Scientist: The target is a DUF86 domain-containing protein from Schaalia cardiffensis, and the site is a largely helical surface where oily side chains lie among charges of both signs. How does an antibody Fv cover the former without stranding the latter?

Target: MTRESVSVEELIAALNELKAQVEWIVERGHGAFVASTSEAGVLQLAASHAVIRLQAIIEDFPEGFTQNNSDLPFPLVRGMRNRMAHGYHEIDPQILWRTAERDLPDLIESLLHHLDSSQ

Starting Fv: VH: DVQLVESGGGLVQPGGSRKLSCAASGFTFSNYHMHWVRQAPEMGLEWVAYIKPYNGKKYYGDTVKGRFTISRDNPKNTLFLQMTSLRSEDTAMYYCARAPPFMGINYGFMDYWGQGTSVTVSS VL: NIMLTQSPSSLAVSAGERVTMSCKSTQSLLRLFGQKNILAWYQQKPGQSPKLLIYWASTRASGVPDRFTGSGSGTDFTLTINSVQPEDLAVYYCHQNFGLSTFGGGTKLEIK

Predicted complex (target, then binder):
Amino acid sequence: MTRESVSVEELIAALNELKAQVEWIVERGHGAFVASTSEAGVLQLAASHAVIRLQAIIEDFPEGFTQNNSDLPFPLVRGMRNRMAHGYHEIDPQILWRTAERDLPDLIESLLHHLDSSQ
Amino acid sequence: DVQLVESGGGLVQPGGSRKLSCAASGFTFSNYHMHWVRQAPEMGLEWVAYIKPYNGKKYYGDTVKGRFTISRDNPKNTLFLQMTSLRSEDTAMYYCARAPPFMGINYGFMDYWGQGTSVTVSS
Amino acid sequence: NIMLTQSPSSLAVSAGERVTMSCKSTQSLLRLFGQKNILAWYQQKPGQSPKLLIYWASTRASGVPDRFTGSGSGTDFTLTINSVQPEDLAVYYCHQNFGLSTFGGGTKLEIK
């Protein structure tokens, strides 16, 4: 089954929605995120899934975007996604916090900037 | 050639205000994370603030939060530090520094520093 | 905040000697993205601005002589100068940006 192309407008919308979700997670605070609670477990699960979602969005990018923007860290995002997909091996909550708090927002904003510029 | 040139320092009274500028050239300023770092006389380095490219989100050290404001004017390639409610402990050399972009991500280091501008808070 | 403790605070050596200095962090600086330790070393010669020597714990910045070597991982990091030269007179600072930036207290190197 061949996947239909996704418009740049749809990619921008998906990235903005993901950014808002990551920001919401971070707004709960570091303490809530790393605690030994059910709430922390849910927040960590959501942060891990945000990486998976980001890789899926990137896979829908226009043909040639990866080549024209080869300085973007696409292989590293794929590597992170693969680690998150093995969810029965816990990732250090402190490392996952920095991923959600800094790396994901930085990358999403850079992708949004470059997608807007390519139009 | 990369250049970062700070200005706006000088003598100021306690409780006063001062705005520092950093003029940038030789690189695409709007893509860089930009920092202010200070050094009190005969002391070590203290990080003051940084500002992200693109969305301009700002972060501050605990000793200056609420008193200092970092900002940037990307069309003019200029970084600013607005200082208010100055104290004697704010006496220092103030450096601006850039952190190189790698795919929009902060590499976690400052690869070029300006010469600094001196601020003295004294009555 | 992540604290960095440098040791020794100062040392004096003869030119040609090997020097090591330590930087210890209160928490791991290893970032999942790229598997990098977000630790840098800066050199500040008298009267000058700091200059980047080493980033990501072990990568030399452009133009830095190969006598400067960074090593370590996690919480323990070392800067080594294999054959100290007179122009290496400086204070050396370690710096982390895994969280909000902080600097170590510095190690002053004198040559004599």

Colleague: We can compare designs, though every structure and change in binding here is computed, not measured. Numbering runs sequentially along each chain. Binder residues carry HC or LC, for heavy or light chain, and unprefixed residues are the target's.

Scientist: The starting Fv has no reliable pose, so its contacts are unknown. Does swapping HC Tyr54 to Glu, LC Leu32 to Val and LC Phe33 to Asp help or hurt?

Colleague: It hurts predicted binding, and the pose stays uncertain. Losing hydrophobic surface from HC CDR2 and LC CDR1 may matter, but no contacts are there to confirm it.

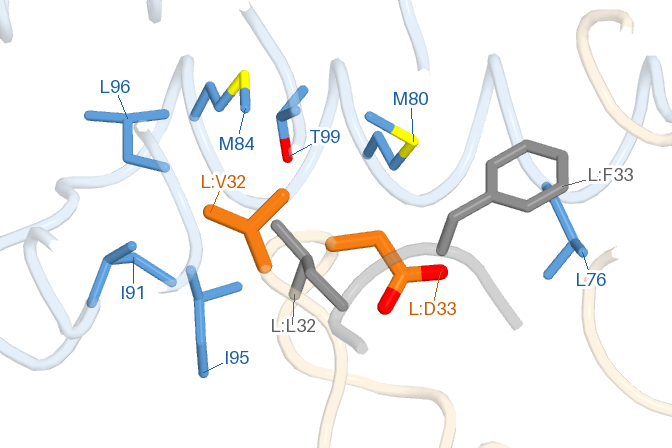
LC Leu32 to Val and LC Phe33 to Asp near Leu76, Met80 and Met84, with old side chains gray, new ones orange and target residues blue. Throughout, dashed lines are the polar contacts of just the one model drawn; a bond that most other predictions lack is treated as absent in the text.

Scientist: HC Tyr54 to Lys alone: keep or toss?

Colleague: Toss; modelled binding worsens, again without a dependable pose. Neither charge has improved on the ring, so the starting Fv remains the current lead.

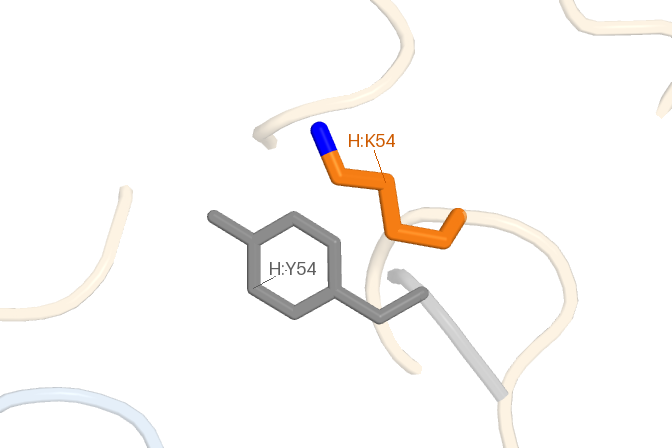
HC Tyr54 to Lys, with the old binder laid onto the new pose and no target residue close enough to draw.

Scientist: What's the verdict on HC Met103 to Ile, LC Gln35 to Gly and LC Asn97 to Asp?

Colleague: Favorable: much stronger predicted binding, and a defined pose. This becomes the current lead. HC Ile103, in CDR3, rests on Asp71, while LC Gly35 makes no lasting contact. LC Asp97, in the other CDR3, forms a salt bridge with Arg102 and hydrogen-bonds to it through its backbone. That charge pair is a plausible anchor, though the three swaps share the credit.

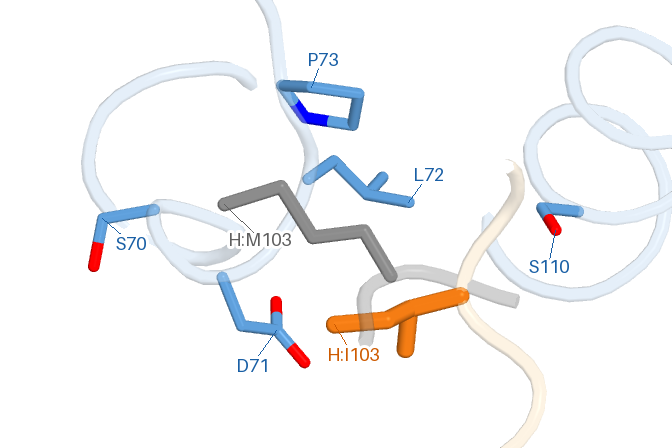
HC Met103 to Ile beside Asp71, Leu72 and Pro73.

Scientist: Now HC Ile103 to Arg, HC Tyr107 to Glu and LC Leu30 to Phe. The first sits on Asp71, the second lies against Arg102 and hydrogen-bonds to Asp103, and the third grazes Ile95. Help or hurt?

Colleague: They help greatly in the model, and all three carry forward. The pose shifts. HC Arg103 forms a salt bridge with Asp71, hydrogen-bonds to Asn69, His114 and Ser110, and lies against Leu72. Its long, charged side chain probably suits that acidic loop. LC Phe30 settles onto Ile95, while HC Glu107 finds no steady partner.

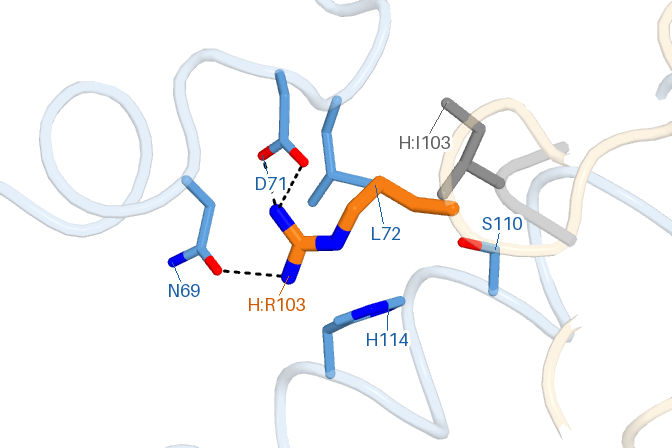
HC Ile103 to Arg among Asn69, Asp71, Leu72, Ser110 and His114.

Scientist: Then take that unpartnered HC Glu107 to Tyr again. Keep or toss?

Colleague: Keep; predicted binding improves, making this the current lead. The ring now covers Leu76, an oily surface ill suited to a carboxylate, and HC Tyr54 gains a hydrogen bond to His114. The previous design probably advanced despite its glutamate.

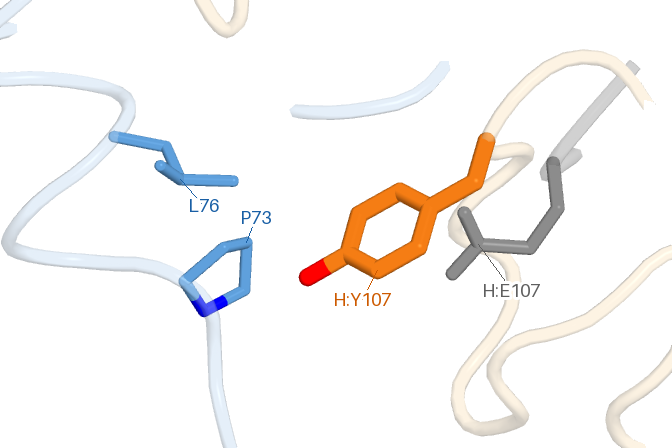
HC Glu107 to Tyr beside Pro73 and Leu76.

Scientist: HC Ile105 rests on Pro73, LC Gly34 brushes Leu76 and Arg83, and LC Leu100 skims Arg102. What's the verdict on HC Ile105 to Asp, LC Gly34 to Ala and LC Leu100 to Trp?

Colleague: Unfavorable: far weaker computed binding. HC Asp105 lets go of Pro73, the other two make only glancing contacts, and HC Arg103 loses Asn69 and Leu72. A charge facing proline's nonpolar ring is one suspect among the three.

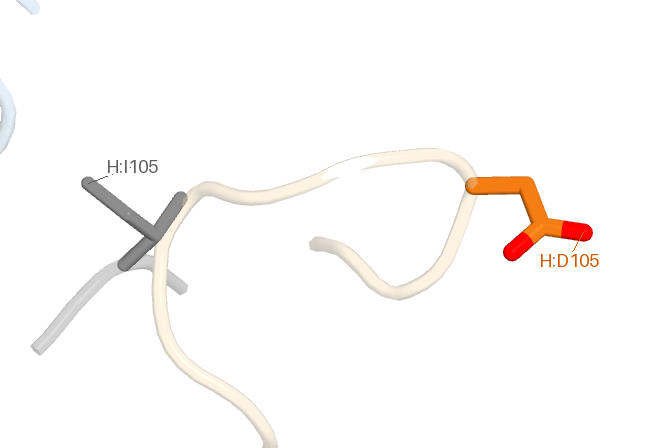
HC Ile105 to Asp, with the old binder laid onto the new pose and no target residue within drawing range.

Scientist: Next, HC Arg103 to Gln, LC Arg31 to Phe and LC Gly99 to Asp. HC Arg103 pairs with Asp71, LC Arg31 pairs with Asp103 but sits near the like-charged Arg98, and the LC Gly99 backbone bonds to Arg102. Help or hurt?

Colleague: They hurt badly, by prediction. HC Gln103 keeps its packing and LC Phe31 lies against Arg98 and Asp103, but both salt bridges vanish. LC Asp99 loses the backbone bond, and HC Lys52 and HC Asn55 release Glu109. Removing one repulsion apparently cannot pay for so many lost polar contacts.

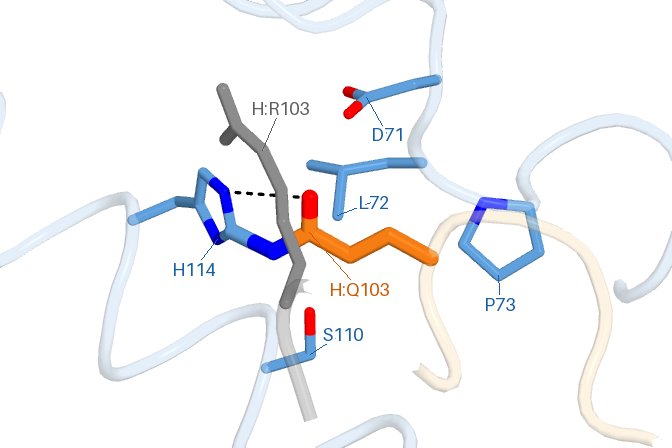
HC Arg103 to Gln near Asp71, Leu72 and His114, with the old binder laid onto the new pose.

Scientist: HC Asn55 hydrogen-bonds to Glu109, HC Tyr59 has no steady contact, and LC Phe33 nestles among Pro73, Leu76, Val77, Met80, Asp103 and Leu107. HC Asn55 to Val, HC Tyr59 to Thr and LC Phe33 to Leu: keep or toss?

Colleague: Toss; expected binding worsens. HC Val55 cannot make that side-chain hydrogen bond, and HC Thr59 stays out of contact. LC Leu33 occupies the same pocket but misses Pro73 and Val77. Either the lost bond or the looser fit could be responsible.

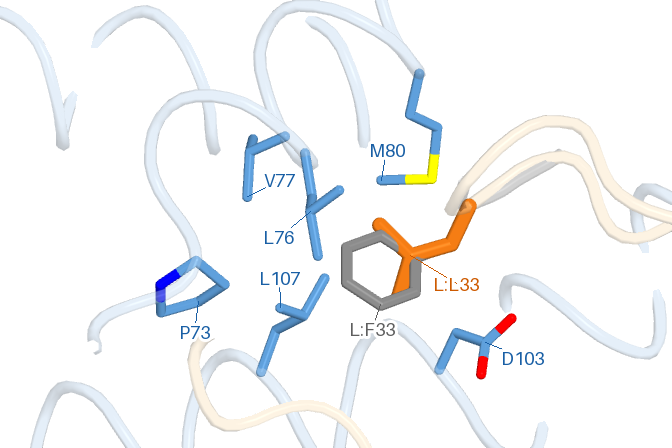
LC Phe33 to Leu among Pro73, Leu76, Val77, Met80 and Leu107.

Scientist: What's the verdict on HC Tyr107 to Pro, where the tyrosine covers Leu76?

Colleague: Unfavorable: much weaker predicted binding. Proline holds no contact, and although HC Phe102 takes over Leu76, HC Tyr54 loses Ser110, His113 and His114. Like glutamate, proline lacks the broad aromatic face, and its constrained backbone may also reshape the loop.

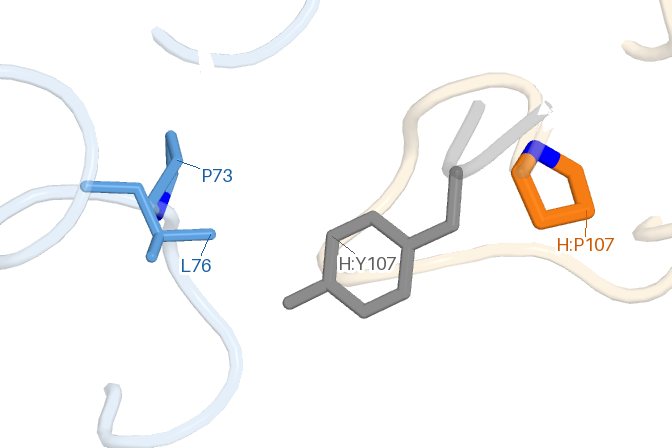
HC Tyr107 to Pro near Pro73 and Leu76.

Scientist: Consider LC Arg31 to Lys, LC Gly35 to Trp and LC Leu100 to Tyr. The arginine pairs with Asp103, and the others just graze Arg83 and Arg102, respectively. Help or hurt?

Colleague: They hurt considerably in the model. LC Lys31 keeps the salt bridge, LC Trp35 leans on Arg83, and LC Tyr100 remains peripheral. But the pose moves, and HC CDR2 loses its bonds to Glu109 and His114. Added bulk may be levering the Fv out of position.

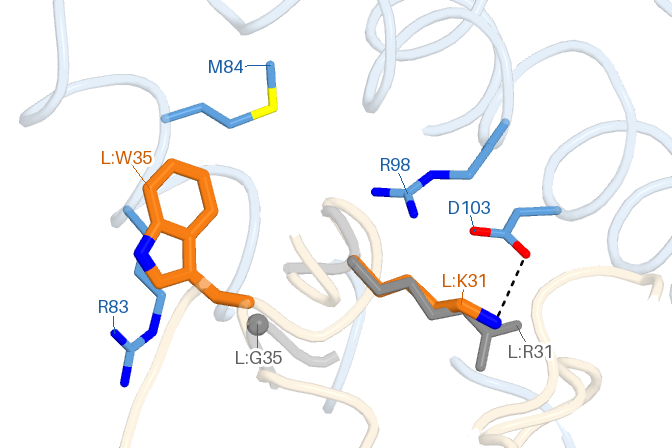
LC Arg31 to Lys and LC Gly35 to Trp near Arg83, Met84, Arg98 and Asp103.

Scientist: LC Asp97 has its salt bridge with Arg102, plus backbone bonds to Arg98 and Arg102. LC Asp97 to Tyr: keep or toss?

Colleague: Toss; predicted binding falls sharply, and no reliable pose remains. This lone swap supports the anchor idea: a small acid seems to suit those arginines far better than a bulky neutral ring.

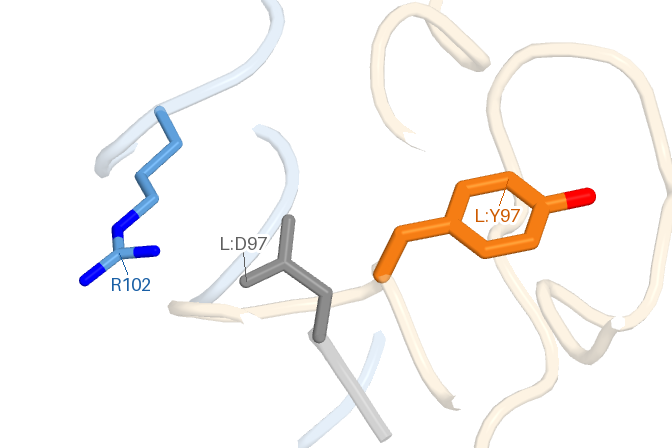
LC Asp97 to Tyr beside Arg102.

Scientist: And the verdict on LC Phe33 to Arg, in the pocket around Leu76, Met80 and Leu107?

Colleague: Unfavorable: far weaker modelled binding, with no trustworthy pose. Asp103 is nearby, but the lining is mostly hydrophobic, so burying a charge there is probably too costly.

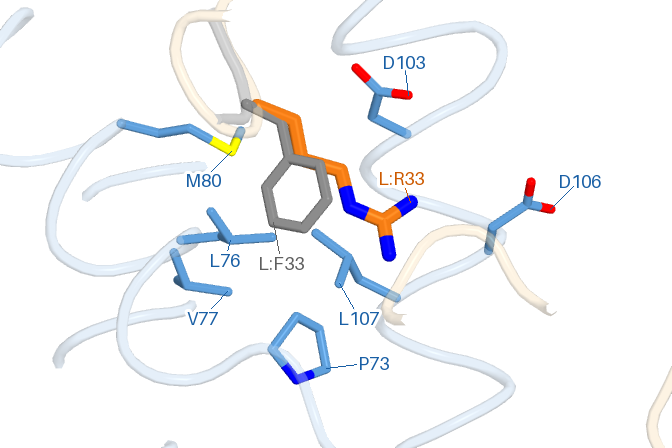
LC Phe33 to Arg near Leu76, Val77, Met80, Asp103 and Leu107.

Scientist: Take LC Phe33 to Trp in that pocket, with HC Arg103 to Asn at the Asp71 salt bridge and LC Gly35 to Asn at the edge of Arg83. Help or hurt?

Colleague: Predicted binding suffers heavily, and the pose shifts. LC Trp33 reaches Val51 and Leu104 and hydrogen-bonds to Thr99. However, HC Asn103 manages only a bond to the Asp71 backbone, LC Asn35 has no steady partner, and HC Tyr107 leaves Leu76. Losing the arginine could mask a useful tryptophan, or the larger ring could itself displace the Fv.

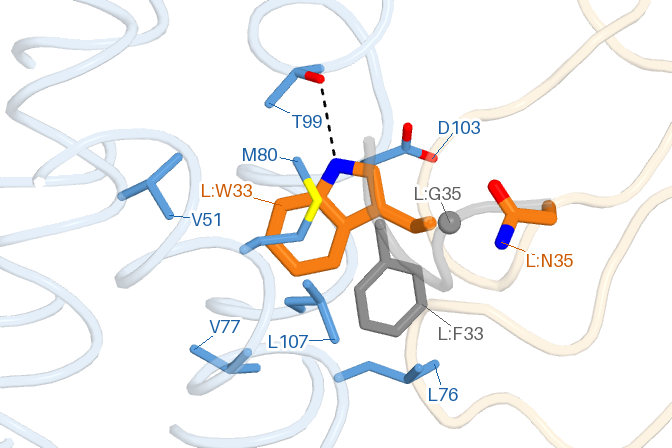
LC Phe33 to Trp and LC Gly35 to Asn, with Val51, Leu76, Met80, Thr99 and Leu107.

Scientist: HC His33, in CDR1, only brushes Asp106. HC His33 to Asn: keep or toss?

Colleague: Toss; computed binding worsens greatly. The asparagine makes no lasting contact, and HC Tyr54 loses its bond to His114. These small changes don't explain so large a drop, though the histidine might support neighboring loops.

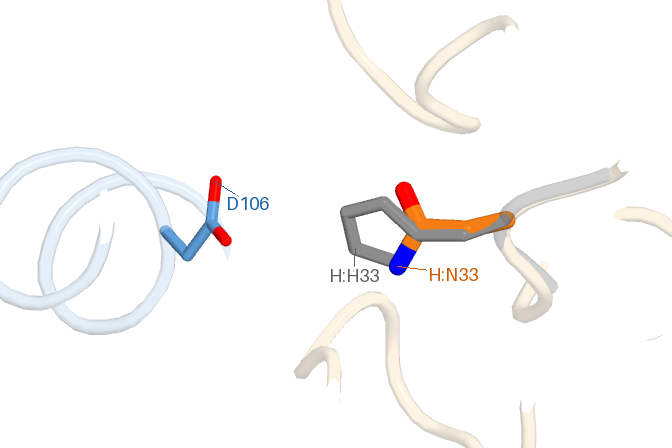
HC His33 to Asn near Asp106.

Scientist: What's the verdict on HC Ile105 to Trp, LC Phe33 to Tyr and LC Gly34 to Trp? The originals sit on Pro73, in the pocket, and lightly against Leu76 and Arg83, respectively.

Colleague: Unfavorable: much weaker predicted binding, and the pose becomes uncertain. Crowding or a buried hydroxyl could be the cause, but the swaps can't be separated.

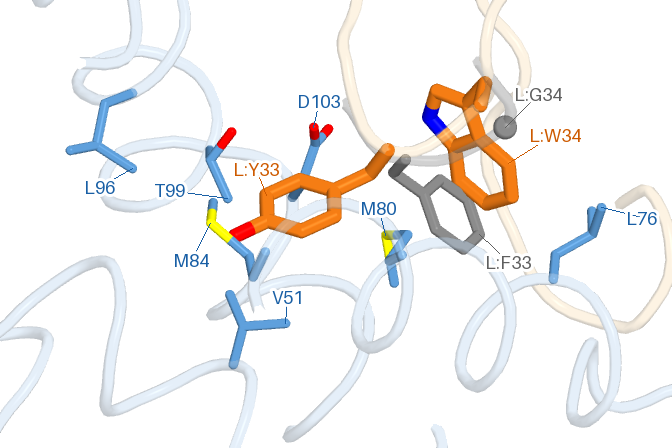
LC Phe33 to Tyr and LC Gly34 to Trp near Leu76, Met80, Met84 and Asp103.

Scientist: Which design comes out best overall?

Colleague: The one with HC Tyr107 restored. It differs from the start by HC Met103 to Arg, LC Leu30 to Phe, LC Gln35 to Gly and LC Asn97 to Asp. Its modelled interface is confident, and its predicted binding is far stronger.

Final Fv: VH: DVQLVESGGGLVQPGGSRKLSCAASGFTFSNYHMHWVRQAPEMGLEWVAYIKPYNGKKYYGDTVKGRFTISRDNPKNTLFLQMTSLRSEDTAMYYCARAPPFRGINYGFMDYWGQGTSVTVSS VL: NIMLTQSPSSLAVSAGERVTMSCKSTQSLFRLFGGKNILAWYQQKPGQSPKLLIYWASTRASGVPDRFTGSGSGTDFTLTINSVQPEDLAVYYCHQDFGLSTFGGGTKLEIK

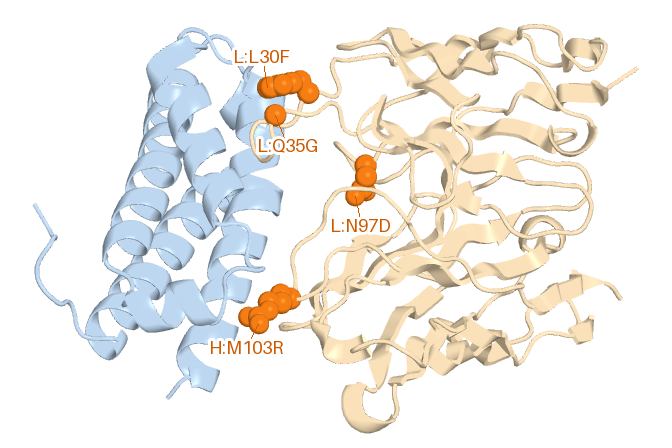
The whole final complex, with the target pale blue, the binder pale orange and side chains that differ from the start as orange spheres.

Scientist: So what does this target want from a binder?

Colleague: The predictions favor a hydrophobic center ringed by matched charges. Single swaps support phenylalanine at LC 33 in the pocket, a small acid at LC 97 against Arg102, tyrosine at HC 107 over Leu76 and, for unclear reasons, histidine at HC 33.

Combined swaps and modelled contacts point to long cations at HC 103 for Asp71 and LC 31 for Asp103. They also suggest nonpolar side chains at HC 105 for Pro73, LC 30 and 98 for Ile95, and LC 32 for Met80 and Met84. In HC CDR2, HC Lys52 and HC Asn55 hold Glu109, while HC Tyr54 bonds to His114.

The predictions argue against charge in the pocket, glutamate or proline at HC 107 and, less certainly, replacing the glycines at LC 34, 35 and 99. Extra contact at one position is no bargain if the polar contacts across the interface come undone.